Interviewer: The target is transthyretin from teleost fish, with this sequence: MHSCSTMARAITFVLFASTLFCCQAAPVDPHGSSDVHCPLNVKILDAMKGAPAGNVALTVFRQGADKTWEKVGSGNTNIAGEVHDLLSEQDFIPGVYRVEFDSKTYWKTEGRTPFHEVAEVVFEAHAEGHRHYTLALLLSPFSYTTTAVVGKGHD

The starting binder, a minibinder, is: QKEFEENEKFLLRLIEEIKEIDPVDFVLATRYFQEYRLIASDPSYSESEVRQFFESAERIFKRMLDEHQ

This is the structural model for those sequences.
């Protein structure tokens, strides 16, 4: 499908170093795999455990001209709490996006009763300026906080 | 109290180190610290719950630092 998601390579040298490739086919850098940038990334922490929130399902939608939502990507966070292969740069066109995290299933699997049915982030991706976003999410059973970290990428 | 202030200072020192390494982890660590302060100041939380949250924060902040050596 997209080069980022299909070209991911795991390099295991400390059980699980974060070496996952992202949206572009690129070699693994000795300083980590972050030199290959997907335009939309996620990193999630579980505040109760003090650890990455792995295997959180998420879905990305883009708002169409008729104001309906089109599914444009999905994934599950890895053991480091990250997803890097949601969309290619080509597919991340300017527009309004909604990312839904299935936090309820995550908490139920952790043996906890969550308050929220879903966690979401709705934002606009612009044609100009920084085009690489990381949605940082801190999850608790009755609270979630999100912050966008915007980078230039390597362009 | 003194223990509470020492725990806050300790976590803030780790966050300052994380800031120099990874902006995403810095944001997450900062948010985690804000949650710790809310929990630690809320009398409805037990001392044991506050301690567990501090230990969780310490654990993840140290992991962030170790992974970016």
């Amino acid at each position: 499908m997209h080069s980022c998601s299909t070209m991911a390579r795991a390099i295991t040298f400390v059980l699980f170093a974060s070496t996952l490739f992202c949206c572009q086919a690129a070699p693994v850098d000795p300083h980590g795999s972050s030199d290959v940038h997907c335009p939309l990334n996620v990193k999630i922490l579980d505040a109760m455990k003090g650890a990455p929130a792995g295997n959180v399902a998420l879905t990305v939608f883009r708002q169409g001209a008729d104001k309906t939502w089109e599914k444009v990507g999905s994934g599950n966070t890895n053991i480091a709490g990250e997803v890097h292969d949601l969309l290619s740069e080509q597919d991340f066109i300017p527009g309004v996006y909604r990312v839904e995290f299935d936090s309820k299933t995550y908490w139920k699997t952790e043996g906890r009763t969550p308050f929220h049915e879903v966690a979401e982030v709705v934002f606009e991706a612009h044609a100009e300026g920084h085009r690489h976003y990381t949605l940082a999410l801190l999850l608790s059973p009755f609270s979630y906080t999100t912050t966008a970290v915007v980078g230039k990428g390597h362009d | 109290q003194k223990e509470f202030e020492e725990n806050e200072k300790f976590l803030l020192r780790l966050i300052e180190e994380i800031k120099e390494i990874d902006p995403v982890d810095f944001v997450l660590a900062t948010r985690y610290f804000q949650e710790y302060r809310l929990i630690a100041s809320d009398p409805s939380y037990s001392e044991s719950e506050v301690r567990q949250f501090f230990e969780s924060a310490e654990r993840i902040f140290k992991r962030m630092l170790d992974e970016h050596q």

Designer: Every structure and outcome here is a computed prediction, and none is a laboratory measurement.

Interviewer: The first round makes L28M and Y32N in the binder's second helix. L28 rests against the target's K43, L45, A136 and L137, while Y32 hydrogen-bonds to the backbone of A47 and touches A47, G50 and L138. How does the variant's affinity compare with the starting design's?

Designer: It is predicted to fall far short, with no reliable binding arrangement. A more flexible chain at 28 and a much smaller one at 32 may both loosen the fit, but their effects can't be separated. The starting design remains the parent, the best so far.

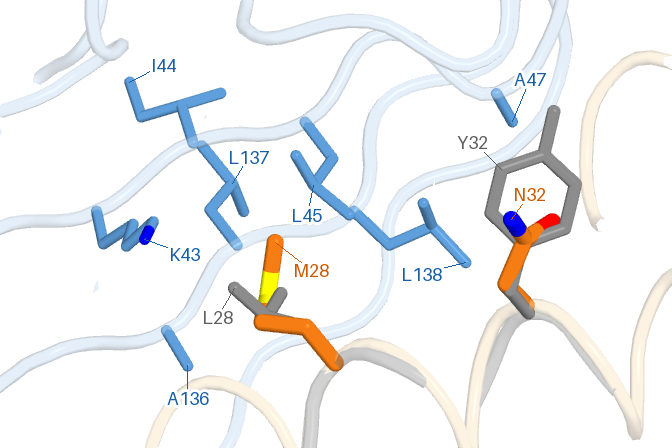
Binder mutations L28M and Y32N are laid onto the parent's pose near target K43, L45, A47 and L138, with old side chains gray, new ones orange and target residues blue. Only one of the repeated predictions is pictured each time, with dashes for its possible hydrogen bonds; the text counts only contacts that most of the models share.

Interviewer: Would P23A with Y32E make the binder better? P23 only grazes the target's V149, and Y32 is the tyrosine beside A47.

Designer: Probably not; it looks far worse, and the prediction can't place it with confidence. I suspect the glutamate, which brings a charge to a largely nonpolar spot, though P23A could contribute.

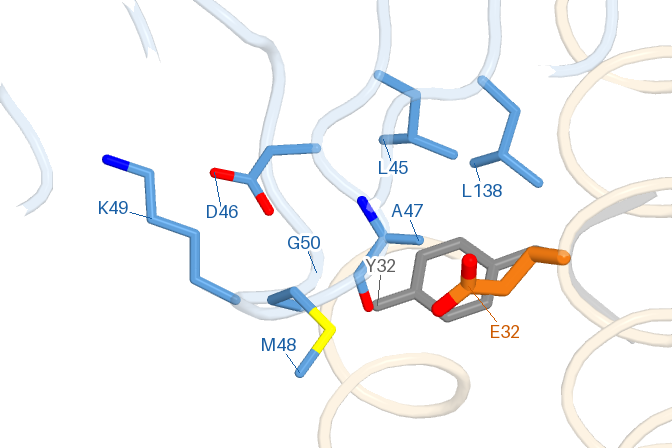
Binder mutation Y32E is shown near target A47, G50 and L138.

Interviewer: V24, also in the second helix, sits against the target's K43, T134 and V149. Would binding be better or worse after V24D?

Designer: Far worse, by the prediction, with no dependable docking. Aspartate beside a lysine may sound attractive, but valine probably serves to cover the nonpolar parts of these strand residues. A carboxylate there would lose water with little in return.

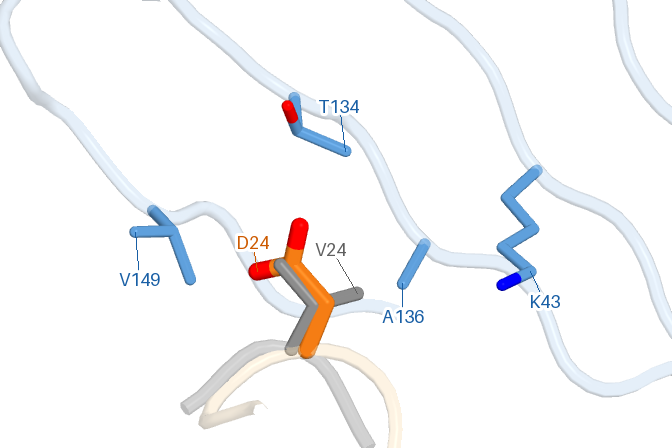
Binder mutation V24D is shown with target K43, T134, A136 and V149.

Interviewer: How do L28I and I60H compare with the parent? L28 contacts the strands around the target's L45, and I60, in the binder's third helix, meets L45, G50 and A51.

Designer: Predicted affinity falls far below it, and the placement is uncertain. Isoleucine branches closer to the backbone than leucine, and histidine is more polar than isoleucine. Either could disturb the packing around L45.

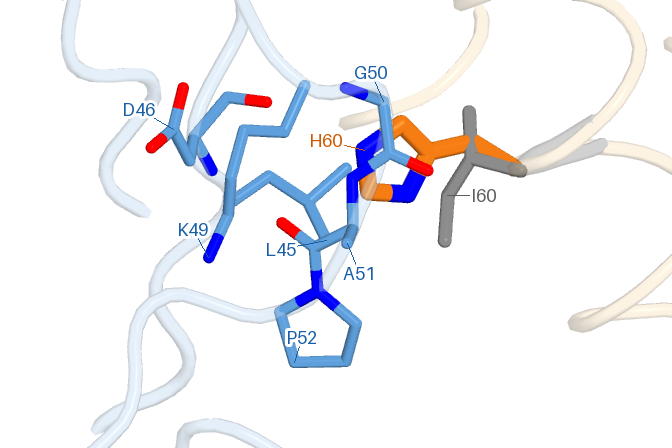
Binder mutation I60H is laid onto the parent's pose near target L45, G50, A51 and P52.

Interviewer: Would L28I help alongside F53S? Besides the leucine, that replaces a third-helix ring lying against the target's A47.

Designer: Probably not; it looks far worse, again without a trustworthy computed complex. The shared L28I is suspect, but serine also strips away nonpolar surface, so neither mutation takes the blame alone.

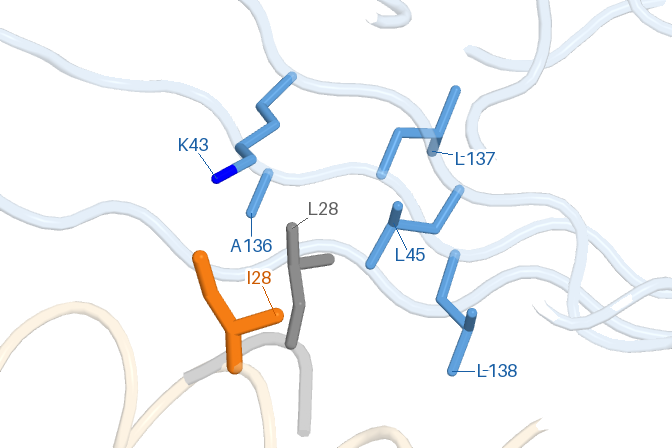
Binder mutation L28I is shown among target K43, L45, A136, L137 and L138.

Interviewer: Next come Y32Q and L38R. Y32 has its hydrogen bond to the target's A47 and its contacts with G50 and L138, while L38 has no consistent target contact. Better or worse?

Designer: Far better, according to the prediction, and this becomes the parent. Q32 keeps the backbone hydrogen bond and still lies against A47, while R38 finds no stable partner. The binder's R31 now also meets the target's L138, and its F53 reaches M48. Glutamine may let the helices settle more closely: it is slimmer than tyrosine, longer than asparagine and, unlike glutamate, neutral. Still, R38 could be helping indirectly.

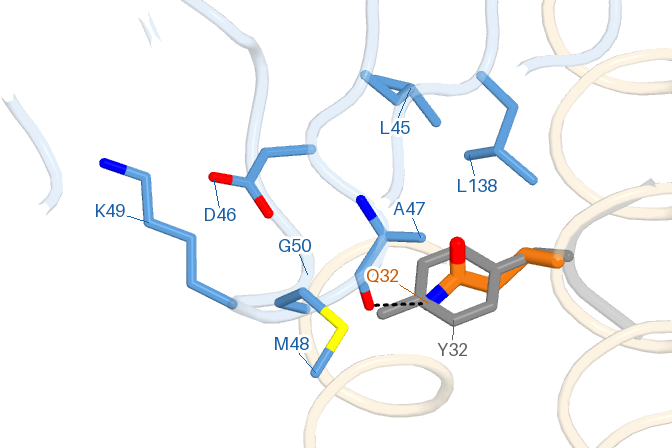
Binder mutation Y32Q is shown near target A47, M48, G50 and L138.

Interviewer: With F53 now against the target's A47 and M48, how does F53D compare with the new parent?

Designer: It falls short in predicted affinity. D53 hardly reaches A47 and loses M48. Those nonpolar loop residues probably want a broad hydrophobic face, which a short, charged side chain can't supply.

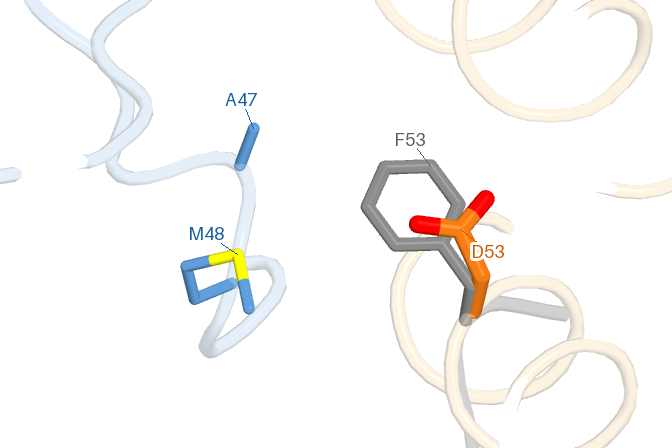
Binder mutation F53D is shown beside target A47 and M48.

Interviewer: Would L28D improve things? The leucine still lies against the target's K43, L45, A136 and L137.

Designer: Probably not; it looks far worse, and no convincing complex is predicted. This mutation comes alone, so it shows that position 28 matters. Burying a charge against leucines and alanine likely costs more than nearby K43 can repay.

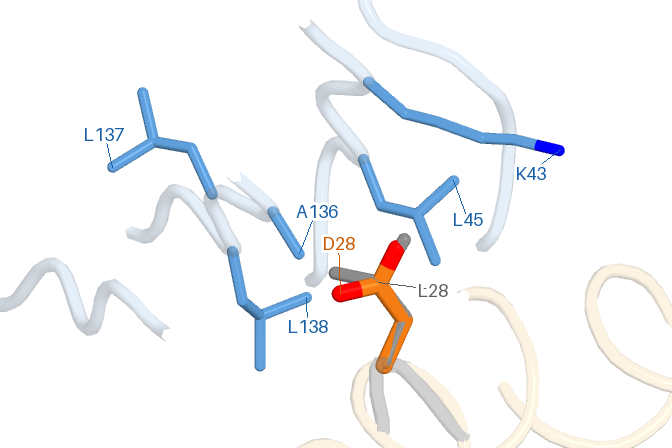
Binder mutation L28D is laid onto the parent's pose among target K43, L45, A136, L137 and L138.

Interviewer: In the third helix, S56 hydrogen-bonds to the backbone of the target's M48, and R59 to that of K49. Would binding be better or worse after S56V and R59H?

Designer: Far worse, the modelling suggests. V56 leans on M48 and K49, H59 just brushes G50, and both hydrogen bonds disappear. The binder's L28 also loses the target's L137. The loop's exposed backbone seems to need polar partners, though I can't say which loss matters more.

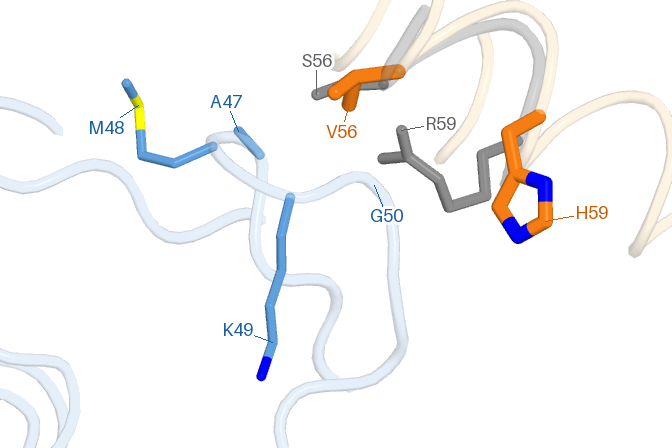
Binder mutations S56V and R59H are shown along target A47, M48, K49 and G50.

Interviewer: How does L28F with R63Q compare? L28 occupies the patch around the target's L45 and A136, and R63, in the third helix, lies against P52.

Designer: It is expected to fall far short, with no credible placement. Phenylalanine keeps position 28 nonpolar, but its rigid ring may not fit. Shortening residue 63 could hurt too.

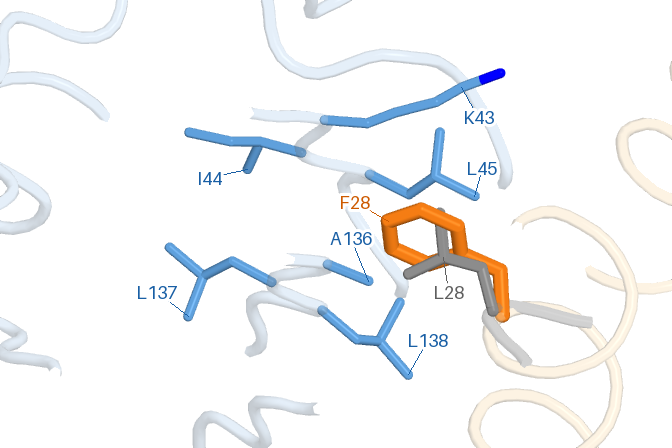
Binder mutation L28F is shown among target K43, L45, A136, L137 and L138.

Interviewer: Would F53Y and I60F make it better? F53 covers the target's A47 and M48, and I60 touches L45, G50 and A51.

Designer: Probably not; predicted binding looks about unchanged, so the parent stays. Y53 keeps the same partners, and F60 keeps L45 and G50 but not A51. The binder's Q32 gains the target's L45, and its E35 hydrogen-bonds to S140. R63 trades P52 for a hydrogen bond to G50's backbone, while L28 loses L137. Both rings appear tolerated, with gains and losses perhaps cancelling.

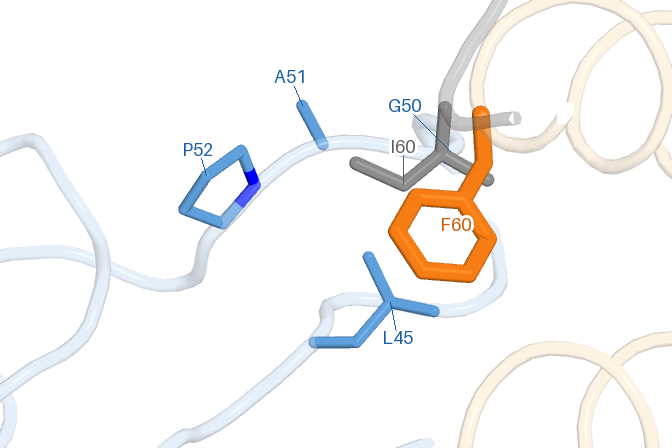
Binder mutation I60F is shown near target L45, G50, A51 and P52.

Interviewer: What about L28W with R31Q, better or worse? Along with that same leucine, it replaces a second-helix arginine that touches the target's L138 and hydrogen-bonds to T147.

Designer: Far worse, apparently; the computed complex is unreliable. Tryptophan may be too bulky for the leucine's place, although glutamine's shorter reach at 31 could add to the damage.

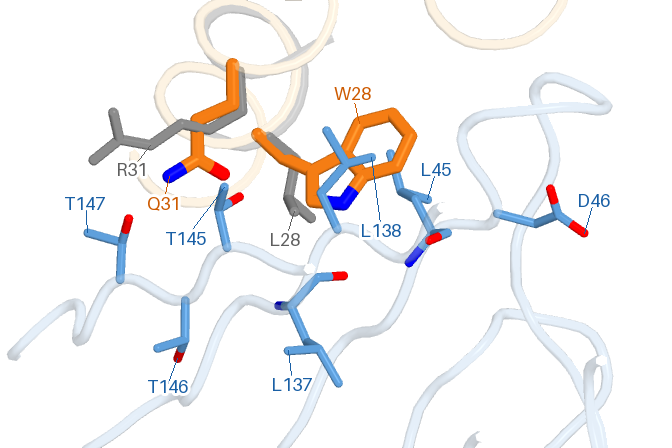
Binder mutations L28W and R31Q are laid onto the parent's pose near target L45, L137, L138 and T147.

Interviewer: How does R31M alone compare, replacing that arginine beside the target's L138 and T147?

Designer: It outperforms the parent in the prediction and takes its place. M31 gives up the hydrogen bond but nestles against A136, L138, T145 and T146, while the binder's L28 loses L137. Threonines have nonpolar surface too, so a flexible, uncharged chain probably suits this strand face better than arginine.

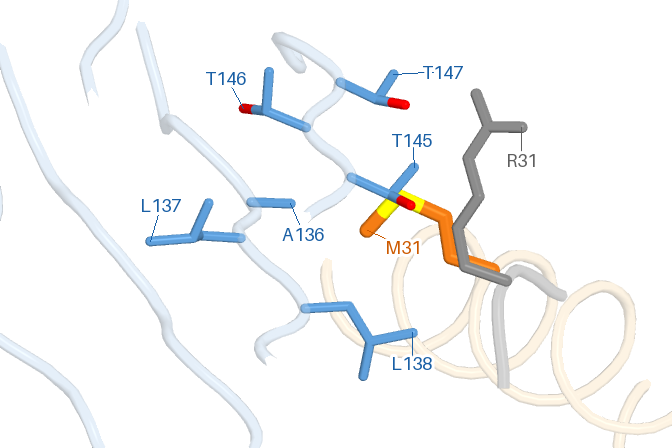
Binder mutation R31M is shown with target A136, L138, T145, T146 and T147.

Interviewer: Would E35F and I60M make the binder better? E35, in the second helix, only skims the target's L138 and S140, and I60 still meets L45, G50 and A51.

Designer: Probably, yes; predicted binding improves, and both carry forward. F35 lies against A47, S140 and F142. M60 keeps L45 and G50, and the model shows a hydrogen bond between its backbone and G50's. The ring plausibly fills an underused hydrophobic patch, but the credit belongs to the pair.

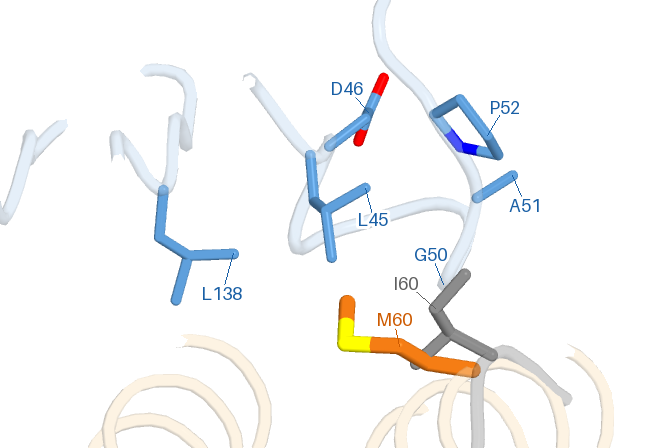
Binder mutation I60M is shown near target L45, G50, A51 and P52.

Interviewer: M31 rests on the target's A136, L138, T145 and T146. Better or worse after M31Y?

Designer: Worse, as modelled. Y31 keeps L138, T145 and T146 and swaps A136 for T147, while the binder's L28 gains L137 and L138. The contacts alone don't explain the drop. Perhaps a stiff ring follows this surface less well than methionine.

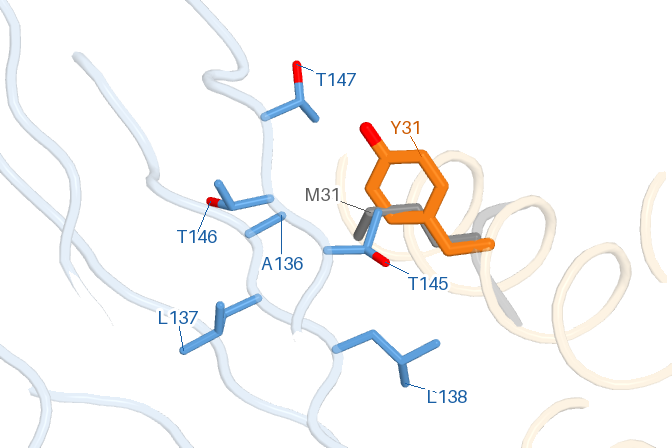
Binder mutation M31Y is shown with target A136, L138, T145, T146 and T147.

Interviewer: How do R38V and R63I compare with the parent? R38 now just grazes the target's S143, and R63 lies against P52.

Designer: They fall short in predicted affinity. V38 has no lasting target contact, and I63 meets A51 in place of P52. Arginine's reach may matter, or these beta-branched residues may suit the helices less well; the pair leaves that open.

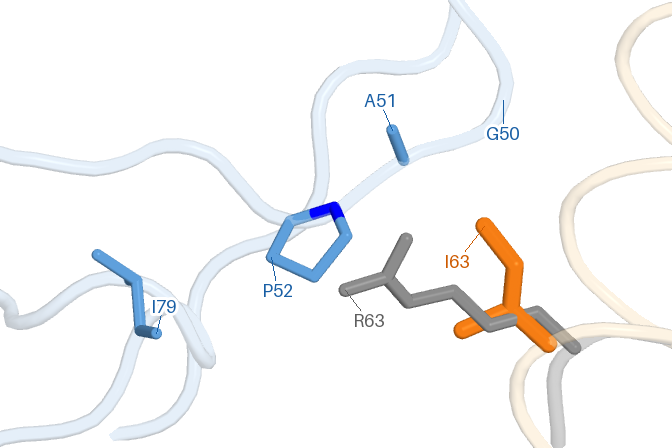
Binder mutation R63I is shown near target G50, A51, P52 and I79.

Interviewer: Which design is best overall?

Designer: The one carrying R31M, Y32Q, E35F, L38R and I60M. It is predicted to bind far better than the start, with a confidently modelled interface. Its sequence is: QKEFEENEKFLLRLIEEIKEIDPVDFVLATMQFQFYRRIASDPSYSESEVRQFFESAERMFKRMLDEHQ

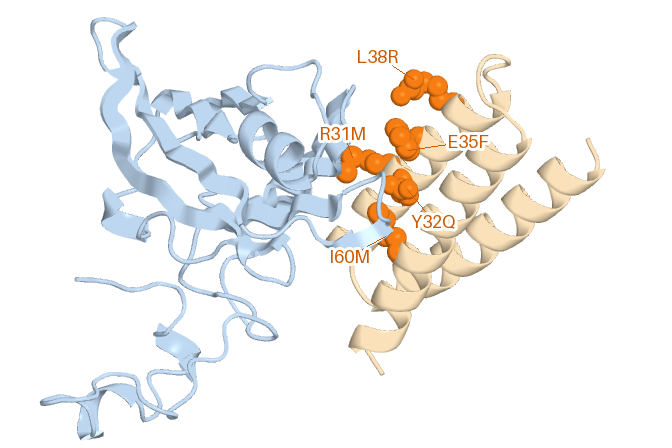
The whole final complex is shown with the target pale blue, the binder pale orange and side chains that differ from the start as orange spheres.

Interviewer: So what does this target want from a binder?

Designer: The predictions favor nonpolar side chains of the right shape across its strands. That means the binder's V24 against the target's K43, T134 and V149, L28 against K43, L45 and A136, and flexible M31 against A136, L138, T145 and T146. Beside them, the binder's D25 forms a salt bridge with K43, and F35 and I39 cover the target's F142, though none of these is tested alone.

Around the target's A47 to P52 stretch, they favor hydrogen bonds to backbone, from the binder's Q32 to A47 and S56 to M48. These are flanked by an aromatic ring at binder position 53, a sizeable hydrophobic residue such as methionine at 60, and arginine at 63.

They argue against aspartate at binder positions 24, 28 or 53, tyrosine in place of M31, and giving up S56 and R59 together. Leucine is the safest choice at 28, since every variant replacing it is predicted to bind far worse, although most carry another mutation too.